# Mutations in a minibinder against a P-II family nitrogen regulator

The minibinder covered a surface of the Eubacteriales P-II family nitrogen regulator where a helix, bearing both charged and nonpolar side chains, lay beside strands and loops. All structures and binding effects described here were computed rather than measured, and experiments might show otherwise.

Target sequence: MKKIEAFIRPEKLEDIKEIMEELKLNGLSIMQVMGCGNQKGWTEFVRGAEVDYNFLTKIKIELFVTDHQSEAVISAIIKKAYTGEYGDGKIFISDIQDAVRIRTGERGEDAIR

Starting binder sequence: SPPTPLDKIILETLLNITAMQLKMVVKQGGKIKSKANLKRLLAMVKLIKKYAKEFGITPEEIAEKFKKKNIKDPKDVEKAMKLFKELEAIVDAQ

Predicted complex (target, then binder):
Amino acid sequence: MKKIEAFIRPEKLEDIKEIMEELKLNGLSIMQVMGCGNQKGWTEFVRGAEVDYNFLTKIKIELFVTDHQSEAVISAIIKKAYTGEYGDGKIFISDIQDAVRIRTGERGEDAIR
Amino acid sequence: SPPTPLDKIILETLLNITAMQLKMVVKQGGKIKSKANLKRLLAMVKLIKKYAKEFGITPEEIAEKFKKKNIKDPKDVEKAMKLFKELEAIVDAQ
């Protein structure tokens, strides 16, 4: 089992919905995260211009998938979230030893379905 | 058809982020100086308009969402809604 954590632009969240539908995935967790990325590393003011120091907000999405699903999900997220500009985000992939459905005591892949 | 639970979560997320961004812009004097930030904010506004049209969300409901969690001062709500409408006009002109 894999946990997929993706930090993406908020405007790409609808594209993630499309991935969920296309790949028949359930159990999307969504978290608003505040990036202070460039006020933000306090970049220099340049002569004749002032850099906009607004906070960059990202969405963290969290998915739990089977091992055989993981590469398809990762590829789909990359394809949908890509713009080619700085700030497209990152995907972190980790192994999940086990999962337990609290109501039933089901374990493993049966608990993440 | 009615919004799904996921549609509601997406719309709420977009509204919360946009309200926060508009609050920051209002507090900074009402101008968006970064072309990159303007582009992203326009993308957010475009999606909110799509969801509002599809699910029958009124401008008054959008204003209430801006007020509920992120914009407490009524004058700031008014300024944020004015800015939101200006951004909508830009989206509509595209």

In the binder's first helix, Leu6, Ile10, Thr13 and Ile17 lay along a patch that included target Pro10, Leu13, Lys17 and Ile59, while Asp7 formed a salt bridge with target Lys17. The second helix faced target Glu11 and Glu14. Each variant was compared with the parent sequence, meaning the best design up to that point.

## Glycine in place of Gln28

Glycine in place of binder Gln28: no change in predicted binding. The glutamine, in the first helix, had no steady target partner, and glycine only grazed target Glu50. Binder Tyr51 gained a hydrogen bond to target Glu14, while binder Met24 and Met44 lost contact with target Phe55 and Glu11, respectively. The mutation was not kept.

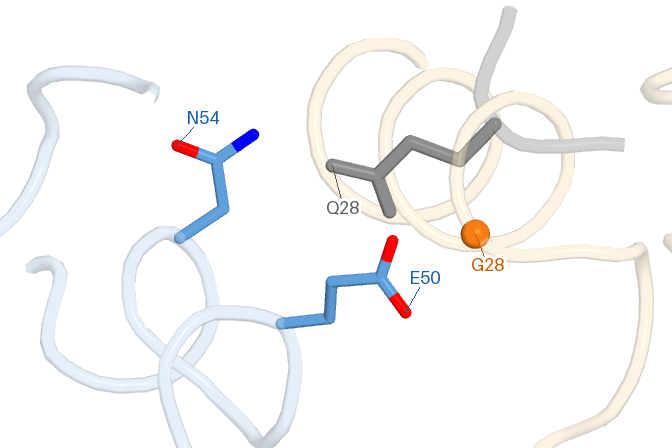
Glycine (orange) in place of binder Gln28 (gray), with target Glu50 and Asn54 in blue. Dashes in these pictures mark polar contacts in a single prediction; only those that persist from model to model count as bonds in the text.

## Lysine in place of Ile17

Lysine in place of binder Ile17 was predicted to leave the binder about as potent as the parent sequence. Lysine preserved packing against target Pro10 and Ile59, gave up Gln32 and Thr57, and hydrogen-bonded to the backbone of target Val33. Its hydrocarbon stem may have partly substituted for isoleucine while its amine found a polar partner. Isoleucine was retained.

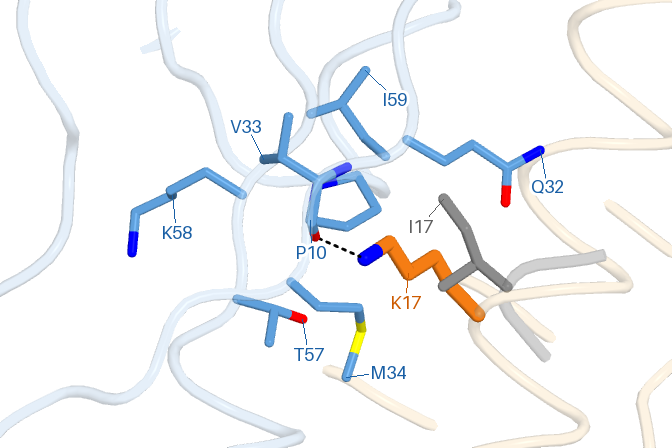
Lysine in place of binder Ile17, with target residues including Pro10, Gln32, Val33 and Ile59.

## Valine in place of Thr18

With valine in place of its Thr18, the modelled binder gripped the target about the same. Neither residue made steady target contact from this first-helix position, so exchanging a hydroxyl for a methyl group probably mattered little to the interface. The parent sequence stood.

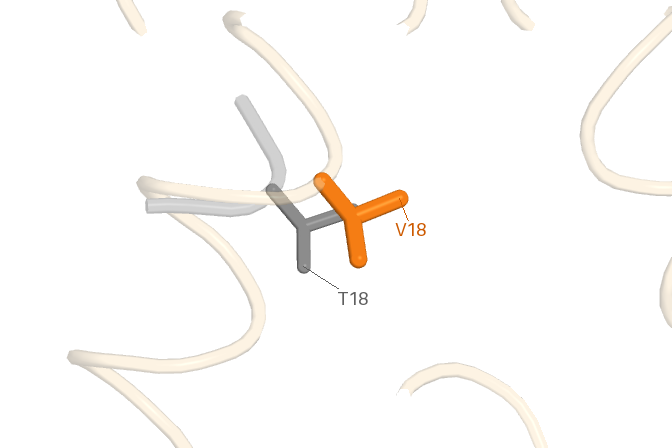
Valine in place of binder Thr18, with no target residue near enough to be drawn.

## Threonine in place of Asn37

Threonine in place of binder Asn37 brought no appreciable change in computed binding. Neither small polar side chain engaged the target steadily from the second helix. Binder Leu14 gained contact with target Pro10 without evident benefit, and the mutation was set aside.

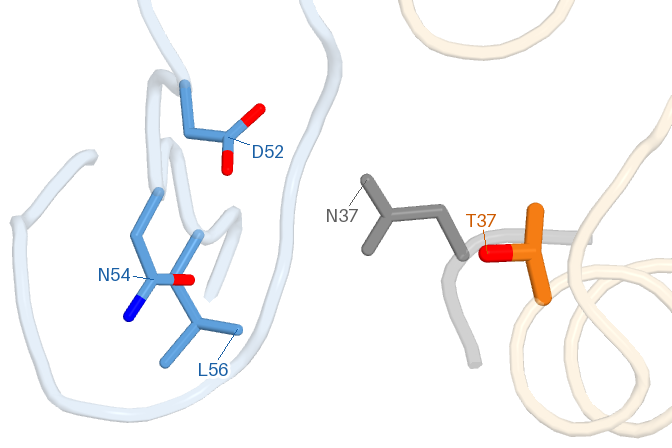
Threonine in place of binder Asn37, with target Asp52, Asn54 and Leu56.

## Arginine in place of Lys33

Arginine in place of binder Lys33 left the expected binding potency level with that of the parent sequence. The exchange conserved a positive charge in a loop, where neither residue had a lasting target contact. Binder Tyr51 came to rest against target Glu14, but the variant was not carried forward.

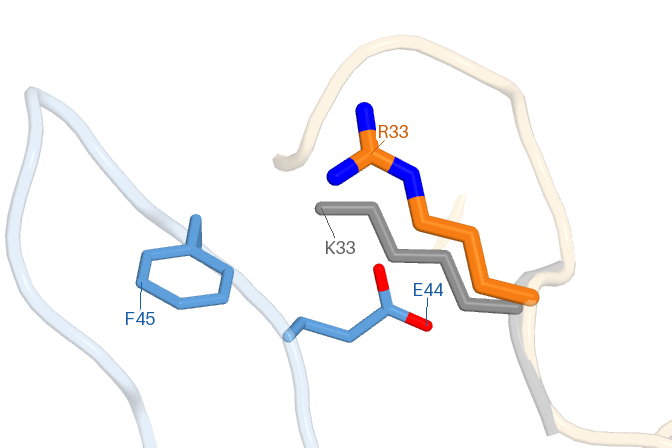
Arginine in place of binder Lys33, with the old binder superimposed on the new pose and target Glu44 and Phe45 drawn.

## Aspartate in place of Arg40

With aspartate in place of its Arg40, the binder was predicted to grip the target worse. The arginine, in the second helix, had lain against target Glu11, though close to the like charge of target Arg9. The variant could not be placed reliably, so its contacts were unknown. A short acidic side chain may have lost the packing and repelled Glu11. Arginine stayed.

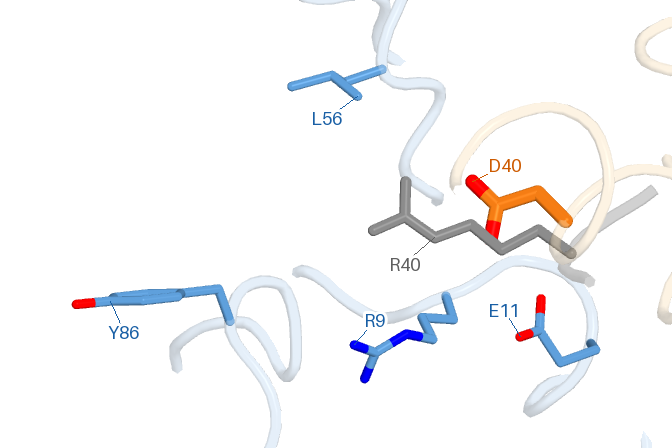
Aspartate in place of binder Arg40, with target Arg9, Glu11, Leu56 and Tyr86.

## Methionine in place of Ile10 and glutamine in place of Asn16

Methionine in place of binder Ile10, with glutamine in place of Asn16: a worse binder by prediction. Ile10 had rested against target Leu13 and Lys17, whereas Asn16 had only brushed target Gln32. No dependable binding geometry emerged for the variant. Flexible methionine may have fitted less well than isoleucine, but the effects of the mutations could not be separated, and neither was kept.

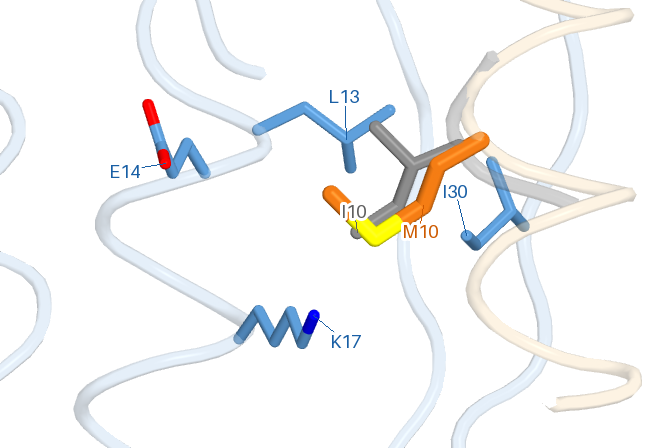
Methionine in place of binder Ile10, with target Leu13, Glu14, Lys17 and Ile30.

## Leucine in place of Asn37 and isoleucine in place of Met44

Leucine in place of binder Asn37 and isoleucine in place of Met44 were together predicted to render the binder more potent than the parent sequence. Unlike the asparagine, Leu37 packed against target Asn54 and Leu56. Ile44 kept the methionine's contact with target Glu11 and exchanged target Pro10 for Leu56.

Binder Gln21 and Arg40 also closed on target Leu56, and binder Leu14 met target Pro10, while binder Ile17, Met24 and Ala43 parted from target Thr57, Phe55 and Glu11, respectively. Burial of the nonpolar loop residue Leu56 plausibly explained the gain, although neither mutation could be credited alone. This variant became the parent sequence.

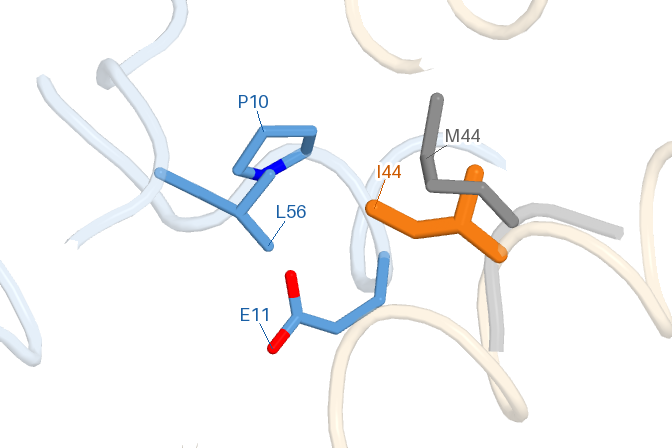
Isoleucine in place of binder Met44, with target Pro10, Glu11 and Leu56.

## Methionine in place of Gln21

With methionine in place of its Gln21, the modelled binder held the target less well. The glutamine had hydrogen-bonded to the backbone of target Tyr53 and packed against Leu56. Methionine, lacking the amide, only skimmed target Tyr53 and Thr57. Binder Leu37 and Arg40 also lost target Leu56, suggesting that glutamine helped to position this part of the target. The mutation was dropped.

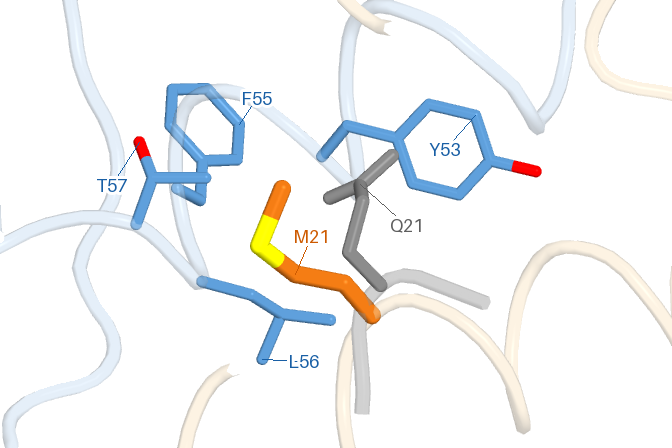
Methionine in place of binder Gln21, with target Tyr53, Phe55, Leu56 and Thr57.

## Glutamine in place of Met20

Glutamine in place of binder Met20: essentially unchanged predicted binding. Marginal contacts with target Gln32, Met34 and Thr57 gave way to a hydrogen bond with Gln32. That bond may only have repaid the cost of removing water from the amides. The parent sequence was retained.

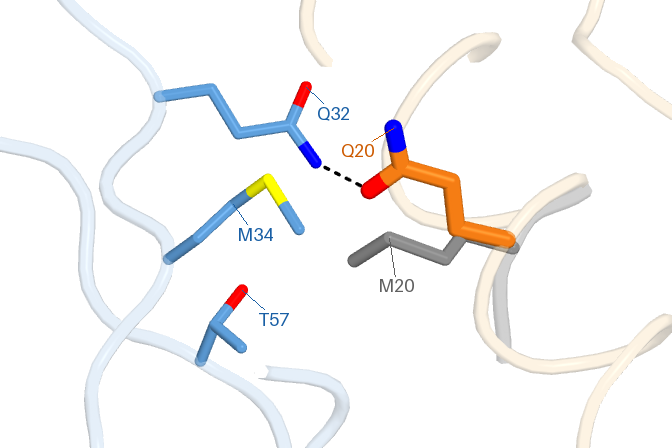
Glutamine in place of binder Met20, with target Gln32, Met34 and Thr57.

## Valine in place of Ile17

Valine in place of binder Ile17 raised the computed binding potency above that of the parent sequence. Smaller by one carbon but still branched, valine kept contact with target Pro10 and Gln32 and lost Ile59. The contacts did not explain the gain, though less bulk may have let the helix settle more easily. Val17 was carried forward.

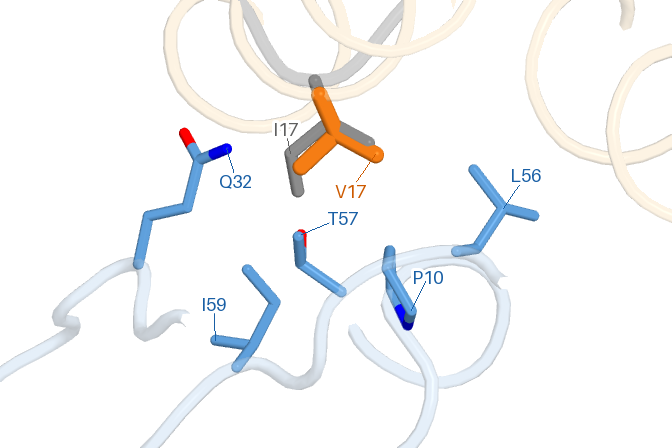
Valine in place of binder Ile17, with target residues including Pro10, Gln32 and Ile59.

## Isoleucine in place of Leu14

With isoleucine in place of its Leu14, the binder had a weaker predicted grip. Leucine had packed against target Pro10, whereas isoleucine scarcely reached target Pro10 and Leu13. Because the two are isomers, the loss probably reflected shape, with the branch moved nearer the backbone. Leucine stayed.

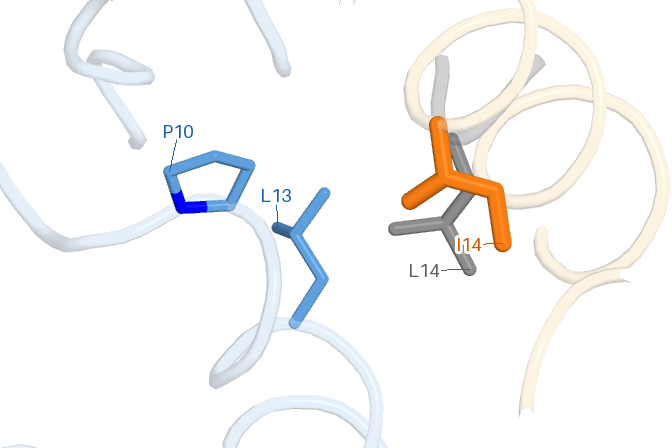
Isoleucine in place of binder Leu14, with target Pro10 and Leu13.

## Methionine in place of Gln21, alongside Val17

Methionine in place of binder Gln21, now in the parent sequence containing Val17: a far worse binder by prediction. The hydrogen bond to the target Tyr53 backbone again disappeared, leaving a glancing contact with target Asn54. Binder positions 21, 37, 40 and 44 all lost target Leu56, which apparently outweighed new packing between binder Val17 and target Thr57. Glutamine was retained.

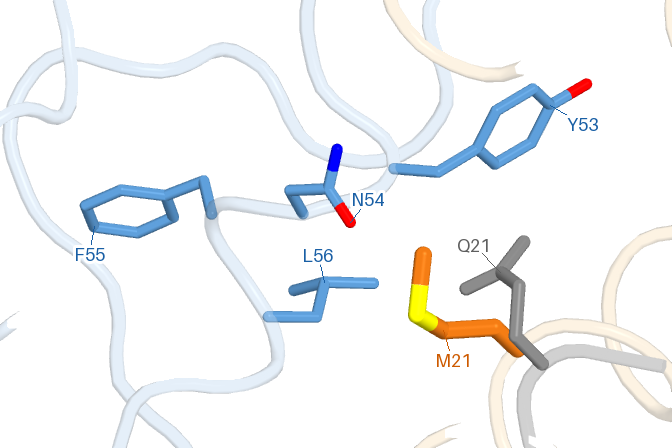
Methionine in place of binder Gln21, with target Tyr53, Asn54, Phe55 and Leu56.

## Lysine in place of Glu54

Lysine in place of binder Glu54 was predicted to make the binder more potent than the parent sequence. The glutamate had no steady target partner, and the lysine lay near target Lys17, a pairing of like charges that did not explain the result. The benefit may have been indirect, since binder Ile10 gained packing against target Leu13 and binder Tyr51 a hydrogen bond to target Glu14. Lys54 joined the parent sequence.

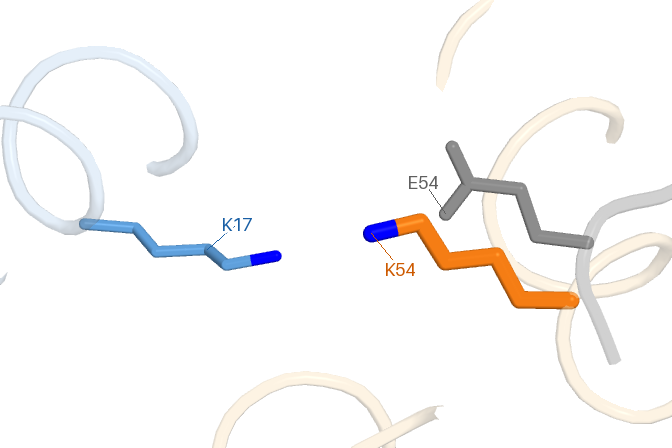
Lysine in place of binder Glu54, with target Lys17.

## Glutamate in place of Lys50

With glutamate in place of its Lys50, the modelled binder gripped the target worse. Lysine had formed a salt bridge from the second helix to target Glu14, whereas glutamate found no stable contact. Reversing the charge presumably removed a useful attraction, and the mutation was not kept.

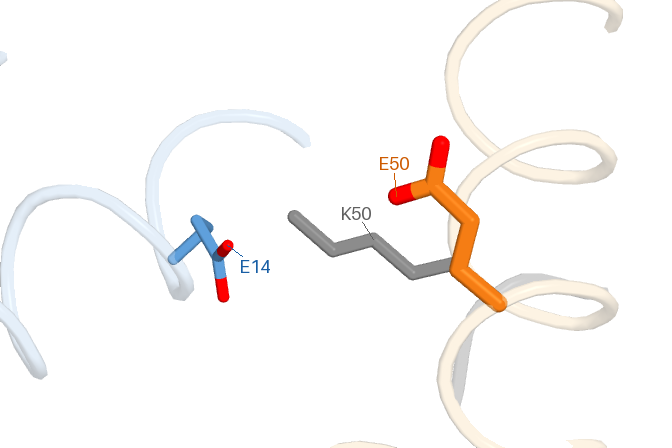
Glutamate in place of binder Lys50, with target Glu14.

## Arginine in place of Gln28 and alanine in place of Arg40

Arginine in place of binder Gln28, with alanine in place of Arg40: weaker predicted binding. Gln28 had by now packed against target Tyr53, but arginine only grazed target Val51, Asp52 and Tyr53. Arg40 had lain against target Arg9, Glu11 and Leu56 and formed a salt bridge with Glu11, which alanine hardly reached.

Binder Leu37 also lost target Leu56, although binder Ala43 and Ile44 gained target Glu11 and Pro10, respectively. Truncating Arg40 was a plausible cause, but its effect was not isolated. Both mutations were discarded.

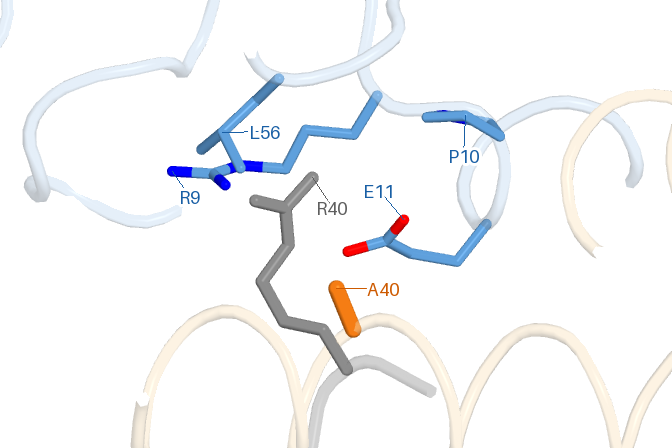
Alanine in place of binder Arg40, with target Arg9, Pro10, Glu11 and Leu56.

## Glutamate in place of Leu6

Glutamate in place of binder Leu6 lowered the expected binding potency relative to the parent sequence. Leucine had packed against target Lys17 and Leu28. Glutamate made no steady contact, even with the oppositely charged lysine, suggesting that this site suited nonpolar packing better than an ion pair. Leucine was kept.

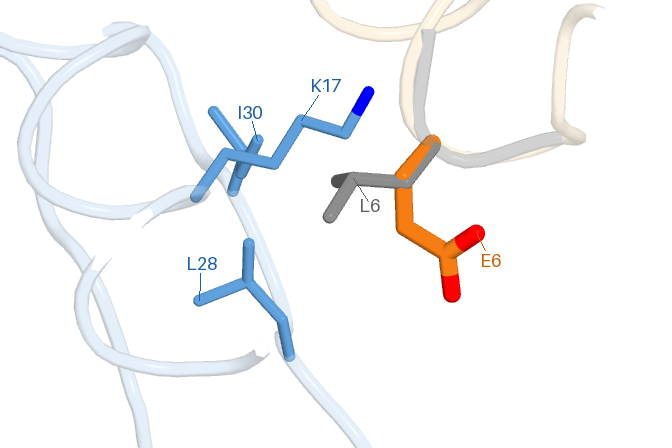
Glutamate in place of binder Leu6, with target Lys17, Leu28 and Ile30.

## The design with Val17, Leu37, Ile44 and Lys54

The best design carried valine in place of Ile17, leucine in place of Asn37, isoleucine in place of Met44 and lysine in place of Glu54. It was predicted to bind far better than the starting design, with a confidently modelled interface.

Final binder sequence: SPPTPLDKIILETLLNVTAMQLKMVVKQGGKIKSKALLKRLLAIVKLIKKYAKKFGITPEEIAEKFKKKNIKDPKDVEKAMKLFKELEAIVDAQ

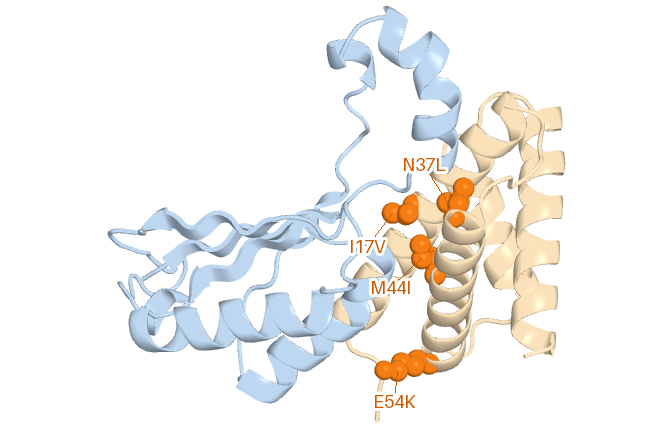
The whole final complex, with the target pale blue, the binder pale orange and the side chains that differ from the start as orange spheres.

The predictions favored a largely nonpolar face on the binder's first helix, with Leu6, Ile10, Thr13, Leu14 and a compact Val17 covering target Pro10, Leu13, Lys17 and their neighbors. They also favored enclosing target Leu56 with hydrophobic side chains at binder positions 37 and 44, supported by Arg40 and by Gln21, whose amide reached the target backbone in earlier parent sequences. Target Glu11 and Glu14 were best matched by the long, positive side chains of binder Arg40 and Lys50.

In the binder, the predictions argued against acidic residues at positions 6, 40 and 50, isoleucine at position 14 and, above all, methionine in place of Gln21.